Design notes on a 67-residue minibinder against a Micrococcales acyltransferase

The target was an acyltransferase from Micrococcales, an enzyme of the class that moves acyl groups between molecules; the sequence used may be one domain of it.

Target sequence: MHVLAGLQLSGHADVVLGEGVFVNVDCFIDAQADVTIGDHVSLGDHVRLISSTHRDGSSRKRAGALTGRPVSIGSGTWIGSGTTVLPGVNVGAGCVIAAGSMVTEDCEPDSLYAGVPARLKRRLT

Starting binder sequence: MKRIRLREYFLKPAESKIRELLGDDVDISKADLTFIFVENDVYLIIRTPDGEVIEIRYGREDIEIIR

Co-folded model of the target and the binder:
């Protein structure tokens, strides 16, 4: 693995990094639940992988009980600069996630996703 | 193919130092860990369920308990 300066990870669950993972500067990984990064994944700078969330609460306090939903990044995926991946998301293998995306749902393998929220843009070969 | 489980990777080499300082009855398997990667070092902050805080520096050639 090759990790540039500024990476912070915190939490009590496992973080597993595959072979050949590259992490650019100032990334953040929240491991309230397991975070798994496959082989040859590249994270752009300022990428956030977030596994913590809260159960829905009432208008008195929207952030209910703290909970975790695991995040996985499939092998070979490139996550563009400034992207946030939300709790419970599985990004498939061989994806490209455009810079500045907000990934709120699973990504199919070998696909380009972009936007806030990220949407499938096209299949890749 | 070499996967790294970060909790094991960093805790295992420091296990004896942690046990020496805190005794065998400290359970760090459920501790909250914070890793901060600096150019040549990794800093690990361990917060145990009972509120103990341990800070460890992983250098190129050494491991140092800071607290």
């Amino acid at each position: 693995m090759h990790v540039l300066a500024g990476l912070q990870l915190s939490g009590h669950a496992d973080v597993v990094l595959g072979e050949g993972v590259f992490v650019n500067v100032d990334c953040f990984i929240d491991a309230q639940a397991d975070v798994t990064i496959g082989d040859h994944v590249s994270l752009g700078d300022h990428v956030r992988l977030i596994s913590s969330t809260h159960r829905d609460g009432s208008s008195r306090k929207r952030a209910g009980a703290l909970t975790g939903r695991p995040v996985s990044i499939g092998s070979g995926t490139w996550i563009g600069s400034g992207t946030t991946v939300l709790p419970g998301v599985n990004v498939g293998a061989g994806c490209v996630i455009a810079a500045g995306s907000m990934v709120t749902e699973d990504c199919e393998p070998d696909s380009l996703y972009a936007g806030v929220p990220a949407r499938l843009k096209r299949r890749l070969t | 193919m070499k996967r790294i489980r970060l909790r094991e990777y960093f805790l295992k080499p420091a296990e004896s130092k942690i046990r020496e300082l805190l005794g065998d009855d400290v359970d760090i398997s459920k501790a909250d860990l914070t890793f901060i990667f600096v150019e040549n070092d990794v800093y690990l902050i361990i917060r145990t369920p009972d509120g103990e805080v341990i800070e460890i520096r992983y250098g190129r050639e050494d491991i140092e308990i800071i607290r």

Every structure here was modelled and every effect on binding was read from such models, so each outcome is a prediction and not a measurement.

The site was formed by the target's first nineteen residues. Two strands, Gly6 to Gly11 and Val15 to Leu17, supplied exposed backbone and greasy side chains (Leu7, Leu9, Val15, Val16, Leu17). Around them lay loops with Met1, Val3, His12, Asp14, Gly18 and Glu19. In the starting model, the binder's strand ran along the first of these: Leu33, Phe35 and Phe37 made backbone hydrogen bonds with the target's Gly11, Leu9, and Gly6 and Leu7, while Phe35 and Phe37 also buried their rings against Leu9 and against Val3 and Leu7. The binder's Ile4 and Leu6 bonded through their backbones to the target's Leu17 and Val15. Ile4 also covered the target's Met1, Arg3 lay on Val16, and Arg7 held the backbone of His12.

Trial 1 combined two mutations in the starting design, lysine 2 to leucine and leucine 33 to isoleucine, and the predicted effect was negative. Lys2, in a loop, had only lightly met the target's Leu17, Gly18 and Glu19, while Leu33 was joined to Gly11 through its backbone. The model did not place the new pair clearly, so no replacement contacts could be read. Leucine gave up a positive charge near the acidic Glu19, which may have contributed, but the two mutations could not be separated. The starting design remained the running best.

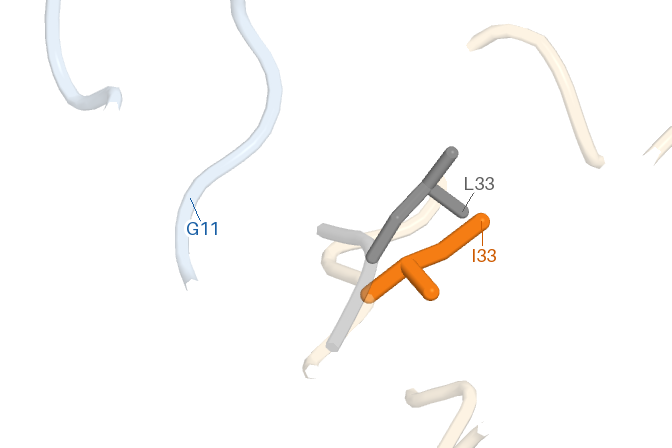
Leucine 33 to isoleucine beside the target's Gly11, with the old side chain in gray, the new one in orange and the target in blue. The close-ups each come from a single predicted structure, whose polar contacts are dashed; only those that persist from model to model count as bonds in the text.

Trial 2 made one mutation in the starting design, leucine 33 to proline. The predicted effect was negative. The position sat in the binder's strand, opposite the target's Gly11, and its known contact was the backbone hydrogen bond there. Proline has no backbone N-H and fits poorly within strands, which probably disturbed this pairing, although the model gave no clear placement to confirm it. The running best was unchanged.

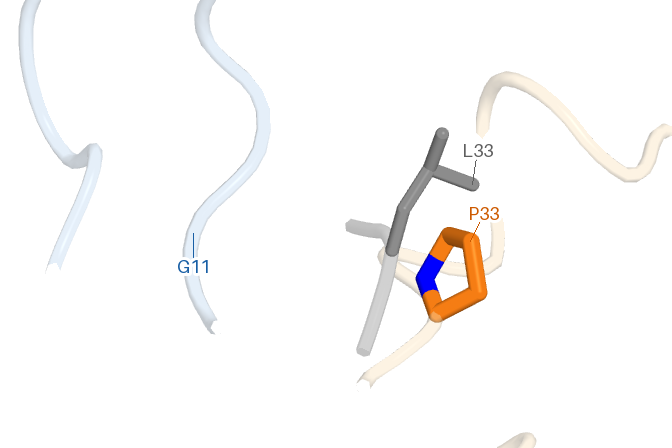
Leucine 33 to proline, drawn with the target's Gly11.

Trial 3 paired arginine 5 to aspartate with leucine 33 to glycine, again in the starting design, and the predicted effect was negative. Arg5 had lain lightly against the target's Asp14, Val15 and Val16. Aspartate put a negative charge near the negative Asp14, so repulsion was a likely part of the cost. Glycine removed the side chain at 33 as well, and with no reliable placement the shares of the two could not be assigned. The starting design was kept.

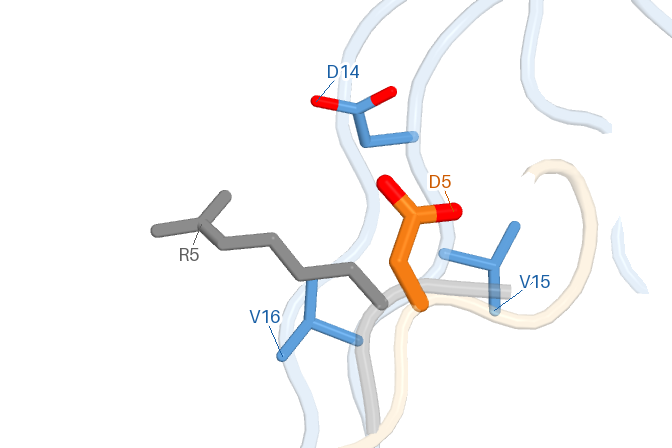
Arginine 5 to aspartate, drawn with the target's Asp14, Val15 and Val16.

In trial 4 the starting design received arginine 7 to leucine and lysine 30 to tyrosine; the predicted effect was negative. Arg7, on the binder's first helix, had hydrogen-bonded to the backbone of the target's His12 and rested against that residue, and Lys30 had touched His12 lightly. Leucine's side chain cannot form hydrogen bonds, a possible reason for the loss, but tyrosine arrived with it and the model left both without a dependable position. The running best stood.

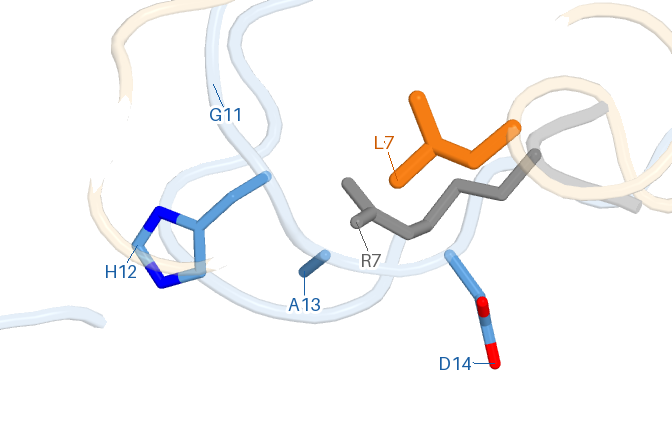
Arginine 7 to leucine, drawn with the target's Gly11, His12, Ala13 and Asp14.

Trial 5 changed valine 38 to threonine in the starting design, and the predicted effect was positive. Val38, in the loop after the binder's strand, had no lasting contact with the target. Thr38 made only a light one, with Ala5. That is too little to explain the gain, so the reason stayed open. The threonine design became the running best.

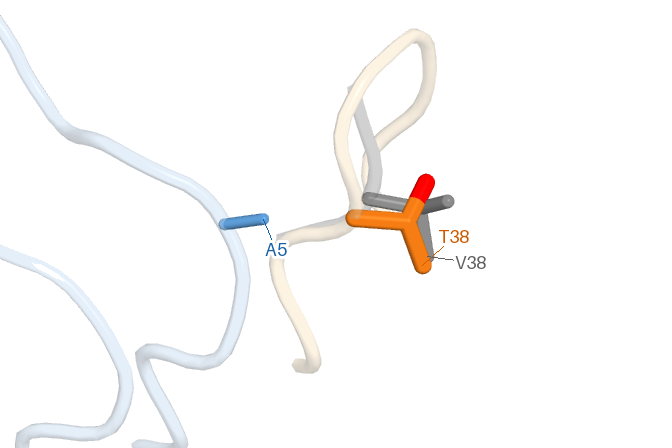
Valine 38 to threonine, drawn with the target's Ala5.

Trial 6 added arginine 7 to valine and aspartate 32 to glycine to the threonine design. The predicted effect was neutral. In this running best, Arg7 bonded to the backbone of the target's Gly11 and lay on His12, while Asp32 hydrogen-bonded to His12 and its backbone. Val7 and Gly32 kept only light contacts. Elsewhere the binder's Ser29 backbone bonded to His12, Leu33 moved against His12, and Arg60 bonded to the backbone of Val3, while Thr34 lost its packing on Ser10. The new contacts may have offset the lost polar ones. The running best did not change.

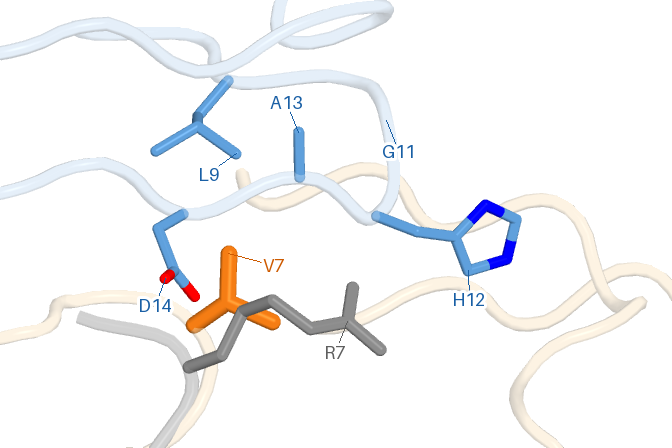
Arginine 7 to valine, drawn with the target's Leu9, Gly11, His12, Ala13 and Asp14.

Trial 7 tried arginine 7 to methionine together with leucine 33 to isoleucine on the threonine design, and the predicted effect was negative. Arg7's bond to the target's Gly11 backbone and Leu33's backbone pairing with Gly11 were both at stake, and neither replacement was clearly placed. Since valine at 7 had been tolerated alongside glycine 32, losing the arginine did not seem enough to explain the result. Isoleucine 33 had now been present in two unfavorable pairs, but never alone. The threonine design was retained.

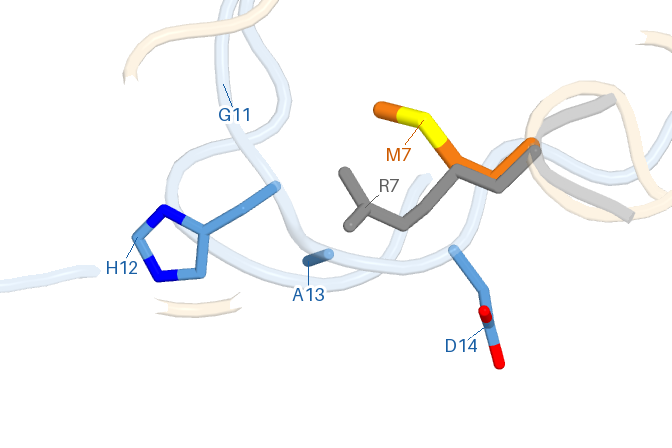
Arginine 7 to methionine, drawn with the target's Gly11, His12, Ala13 and Asp14.

Trial 8 put leucine 33 to glycine and threonine 38 to isoleucine into the threonine design. The predicted effect was negative. Glycine left the strand position opposite the target's Gly11 without a side chain, and isoleucine replaced a polar residue near Ala5 with a greasy one. Glycine's flexibility may have weakened the strand, but the model showed no firm arrangement and either mutation could have been responsible. The running best held.

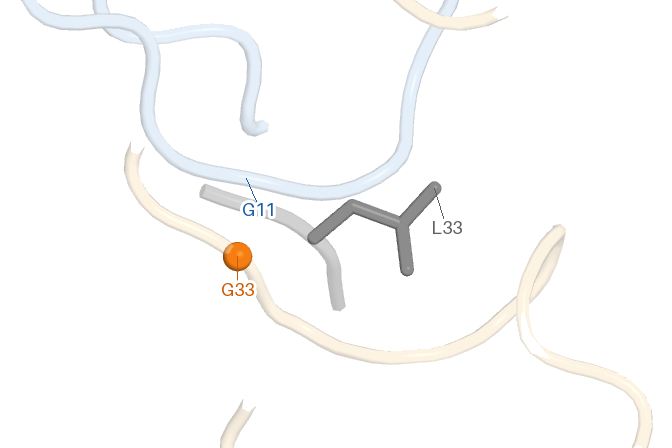
Leucine 33 to glycine, drawn with the target's Gly11.

Trial 9 joined methionine 1 to serine and arginine 67 to glutamine, at the two ends of the threonine design, and the predicted effect was positive. The binder's Met1 had used its backbone to bond to the target's Glu19; Ser1 reached Glu19 with its side chain instead. Arg67 had no steady contact, whereas Gln67 lightly met the target's Met1 and His2. Arg60 also gained a hydrogen bond to the backbone of Val3. A small polar serine plausibly suits an acidic neighbor, though the pair shared the credit. This design, with Thr38, Ser1 and Gln67, became the running best.

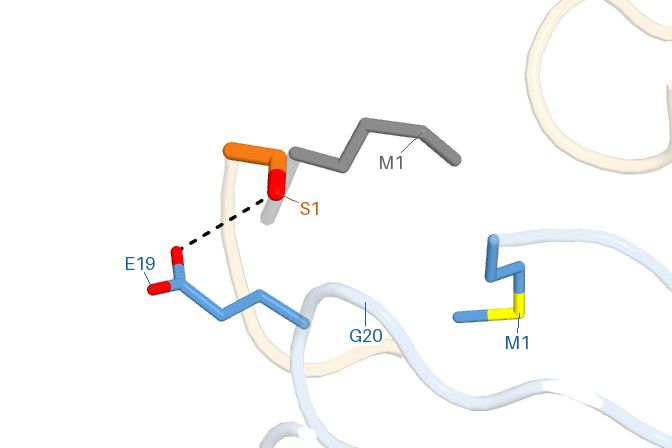
Methionine 1 to serine, drawn with the target's Met1, Glu19 and Gly20.

Trial 10 changed only arginine 7 to lysine in the new running best, and the predicted effect was neutral. Arg7 had bonded to the backbone of the target's Gly11 and packed on His12; Lys7 bonded to the backbone of His12. Gln67 settled against His2, but Arg5 lost its salt bridge with Asp14 and Asp32 lost its bonds to His12. Lysine keeps the positive charge and the ability to hydrogen-bond, which may be why the change was tolerated. The running best stayed.

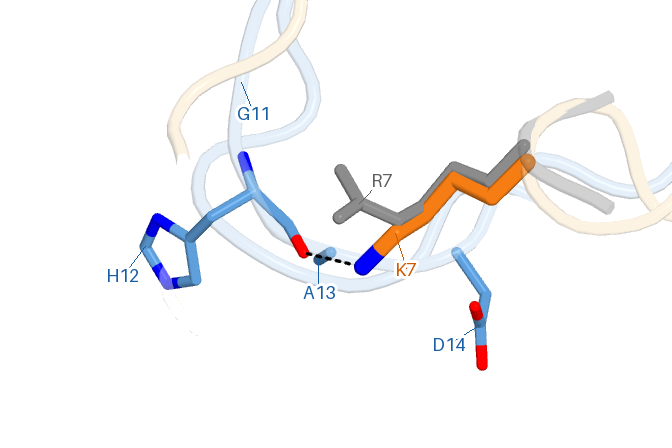
Arginine 7 to lysine, drawn with the target's Gly11, His12, Ala13 and Asp14.

Trial 11 took leucine 33 to asparagine on its own, in the same running best. The predicted effect was strongly negative. Leu33's backbone bond with the target's Gly11 gave way to light contact with Leu9, Ser10 and Gly11. Asp32 also lost its bond to the His12 backbone, while Leu6 gained packing on the target's Met1. The polar asparagine seemed a poor substitute for leucine in this strand, perhaps because the pairing with Gly11 was disturbed. The mutation was not carried forward.

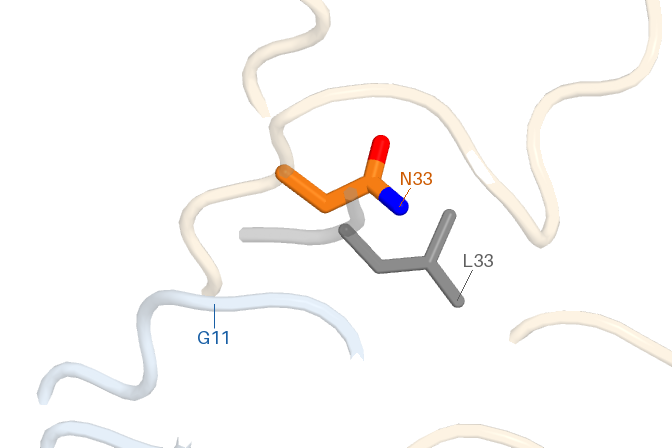
Leucine 33 to asparagine, drawn with the target's Gly11.

In trial 12, arginine 3 to serine and alanine 31 to methionine were made together in the running best, and the predicted effect was negative. Arg3 had packed on the target's Val16 and Gly18; the shorter Ser3 touched Val16, Leu17 and Gly18 only lightly. Position 31 kept the same light contact with Gly11 and His12, and Leu6 again gained packing on the target's Met1. The lost coverage by serine may have mattered, but methionine's part was unknown. The running best was unaltered.

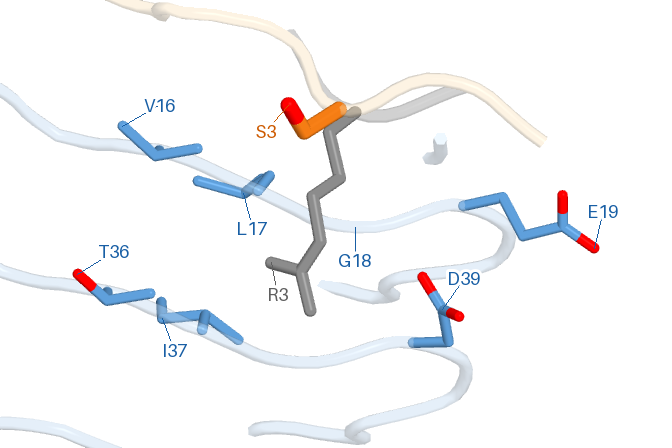
Arginine 3 to serine, drawn with the target's Val16, Leu17, Gly18, Glu19, Thr36, Ile37 and Asp39.

Trial 13 set arginine 5 to asparagine beside glutamate 39 to aspartate in the running best; the predicted effect was negative. Arg5 had formed a salt bridge with the target's Asp14 and packed on Val16. Asn5 kept the packing and hydrogen-bonded to Asp14, but it is uncharged, so a weaker attraction to Asp14 is a reasonable inference. Position 39 kept its light contact with Ala5, although its mutation could not be cleared of blame. The earlier design was kept.

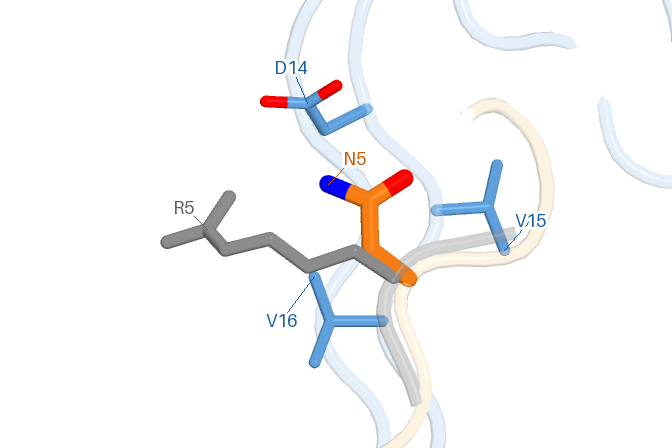
Arginine 5 to asparagine, drawn with the target's Asp14, Val15 and Val16.

Trial 14 brought phenylalanine 35 to tryptophan and glutamate 39 to aspartate into the running best, and the predicted effect was strongly negative. Phe35, in the middle of the binder's strand, had both paired with the target's Leu9 through its backbone and covered it with its ring. Tryptophan is also aromatic but bulkier, and may not have fitted the same space. The model offered no clear placement, and aspartate 39 was present too. The running best was unchanged.

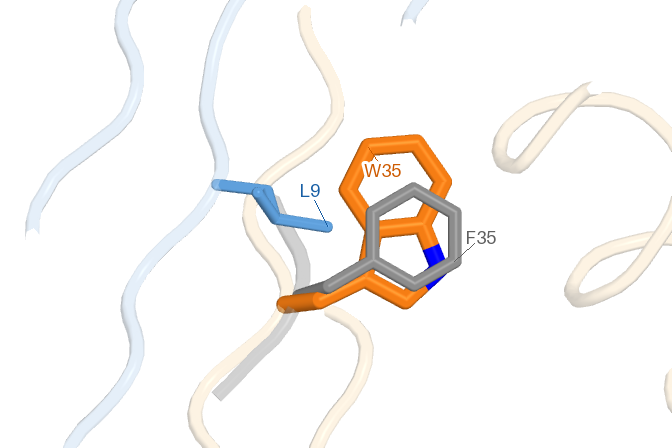
Phenylalanine 35 to tryptophan, drawn with the target's Leu9.

Trial 15 tested alanine 31 to serine with arginine 60 to tryptophan in the running best. The predicted effect was strongly negative. Arg60 had held the backbone of the target's Val3; Trp60 had no steady contact. Ser31 kept a light touch on His12. Losses spread further, to Arg7's packing on His12, Asp32's bond to the His12 backbone and Phe37's packing on Val3, against one gain, Leu6 on the target's Met1. Replacing a charged, flexible side chain with a large aromatic one may have cost the Val3 bond, but serine 31 could not be excluded. Neither mutation was kept.

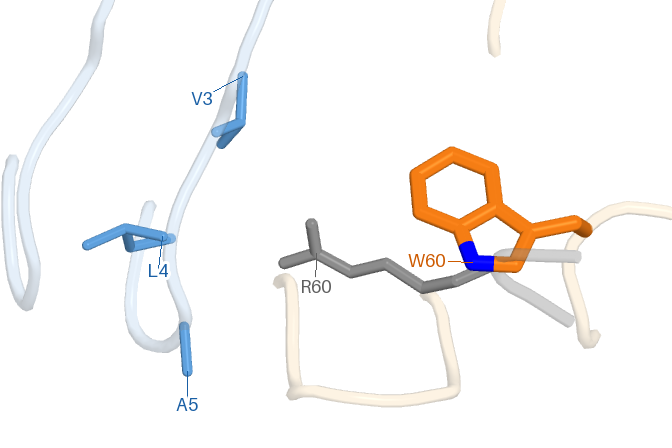
Arginine 60 to tryptophan, drawn with the target's Val3, Leu4 and Ala5.

Trial 16 combined arginine 5 to asparagine with aspartate 32 to glycine in the running best, and the predicted effect was strongly negative. Asn5 again exchanged the salt bridge with the target's Asp14 for a hydrogen bond. Asp32 had packed on Gly11 and bonded to His12 and its backbone, and Gly32, lacking a side chain, had no steady contact. Polar contacts were thus weakened at two places, a likely reason for the size of the drop, although glycine 32 had been tolerated alongside valine 7. The running best remained in place.

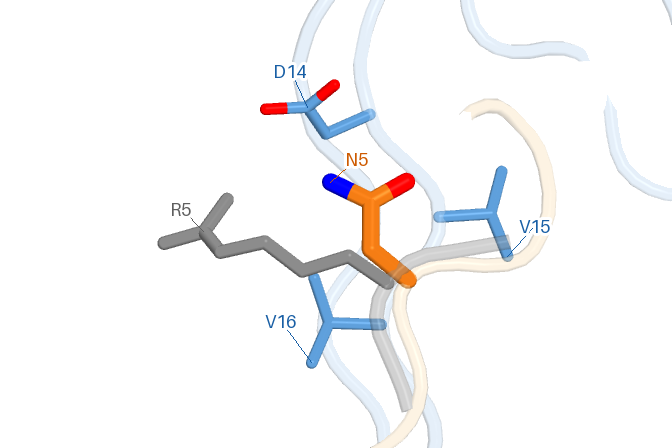
Arginine 5 to asparagine in the pairing with glycine 32, drawn with the target's Asp14, Val15 and Val16.

Trial 17 introduced arginine 3 to serine and isoleucine 65 to aspartate into the running best. The predicted effect was positive. Ser3 gave up Val16 but still packed on the target's Gly18. Near the binder's tail, Ile65 had only brushed the target's Met1, whereas Asp65 formed a backbone hydrogen bond with it, as did Gln67. The added bonds may account for the gain; because they ran through the backbone, they did not show what the aspartate side chain itself contributed. Serine 3 had fared badly beside methionine 31, so its effect depended on its company or was outweighed here. This design became the running best.

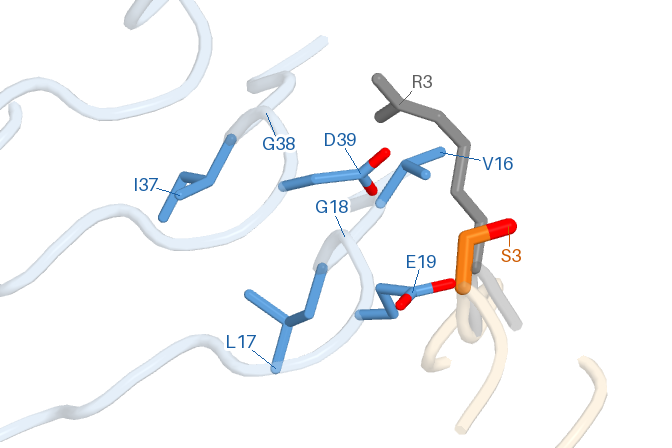
Arginine 3 to serine in the pairing with aspartate 65, drawn with the target's Val16, Leu17, Gly18, Glu19, Ile37, Gly38 and Asp39.

Trial 18 applied isoleucine 4 to valine and alanine 31 to methionine to the new running best, and the predicted effect was strongly negative. Ile4 had packed on the target's Met1 and paired with Leu17 through its backbone; Val4 kept the pairing and lost the packing. Ser3, Arg5 and Arg7 also lost contacts with Gly18, Val16 and the His12 backbone. Ser1 gained a bond to the target's Asp39, and Leu6 packed on Met1. Valine's smaller side chain may have covered Met1 less well, though methionine 31 could have shared in the loss. The running best was kept.

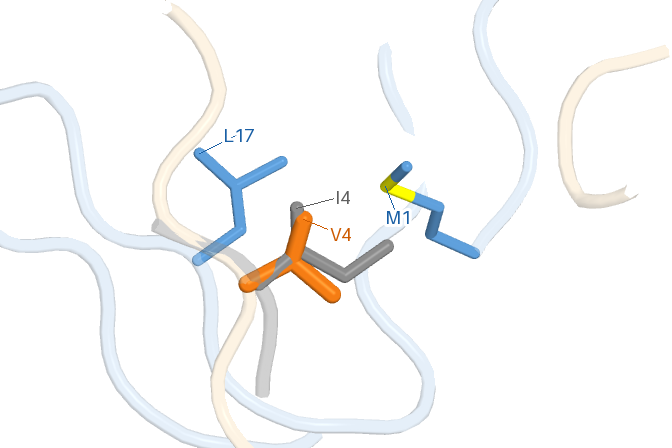
Isoleucine 4 to valine, drawn with the target's Met1 and Leu17.

Trial 19 repeated isoleucine 4 to valine, now with isoleucine 28 to leucine, in the same running best. The predicted effect was strongly negative. Val4 once more kept its bond with the target's Leu17 and lost its packing on Met1, while position 28 had no steady contact before or after. Ser3 left Gly18, and Ile66 and Gln67 lost their contacts with Met1, despite new contacts from Ser1 to Asp39 and from Leu6 and Tyr9 to Met1. The shorter valine again looked a likely contributor, without being isolated. The running best did not move.

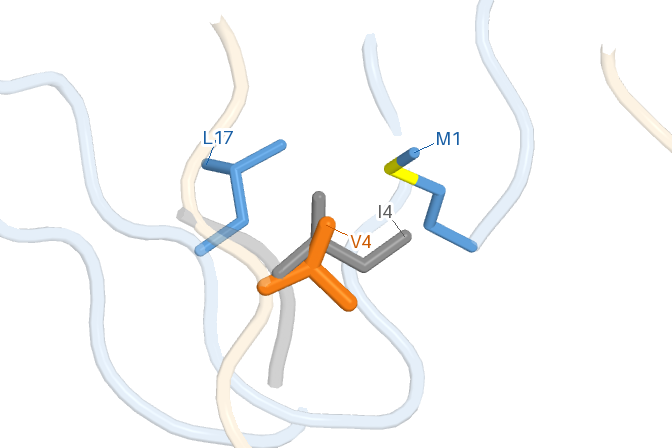
Isoleucine 4 to valine in the pairing with leucine 28, drawn with the target's Met1 and Leu17.

The overall best was the design from trial 17, carrying serine 1, serine 3, threonine 38, aspartate 65 and glutamine 67. Its predicted improvement over the start was large.

Final binder sequence: SKSIRLREYFLKPAESKIRELLGDDVDISKADLTFIFTENDVYLIIRTPDGEVIEIRYGREDIEDIQ

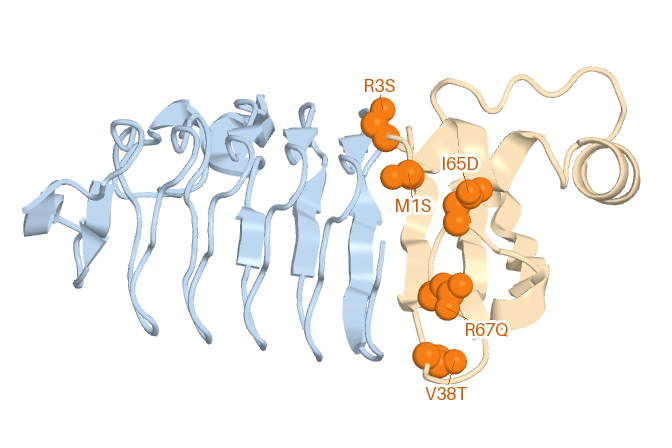
The whole final complex, with the target in pale blue, the binder in pale orange and the side chains that differ from the start as orange spheres.

Taken together, the predictions favored a binder that continues the target's sheet. Leu33, Phe35 and Phe37 carried that pairing along Gly6 to Gly11. Position 33 called for leucine: proline and asparagine each failed alone, and isoleucine and glycine failed only in company. Position 35 favored phenylalanine, with tryptophan doubtful because it was tested in a pair. At position 4, a greasy side chain large enough to cover the target's Met1 was favored, and valine accompanied a large loss twice.

Around the strands, charge and polarity mattered. Near Asp14, position 5 favored a positive arginine; aspartate and asparagine both accompanied losses, though never alone. Position 7 was more forgiving: lysine was neutral, and so was valine beside glycine 32. Asp32 was useful for His12 but not strictly required, and Arg60 was worth keeping for the Val3 backbone. At the edges, small or polar residues at 1, 3, 38, 65 and 67 belonged to the best design, but only threonine 38 was shown to help by itself. What the predictions advised against was breaking the central strand, trimming the cover over Met1, or giving up positive charge beside Asp14.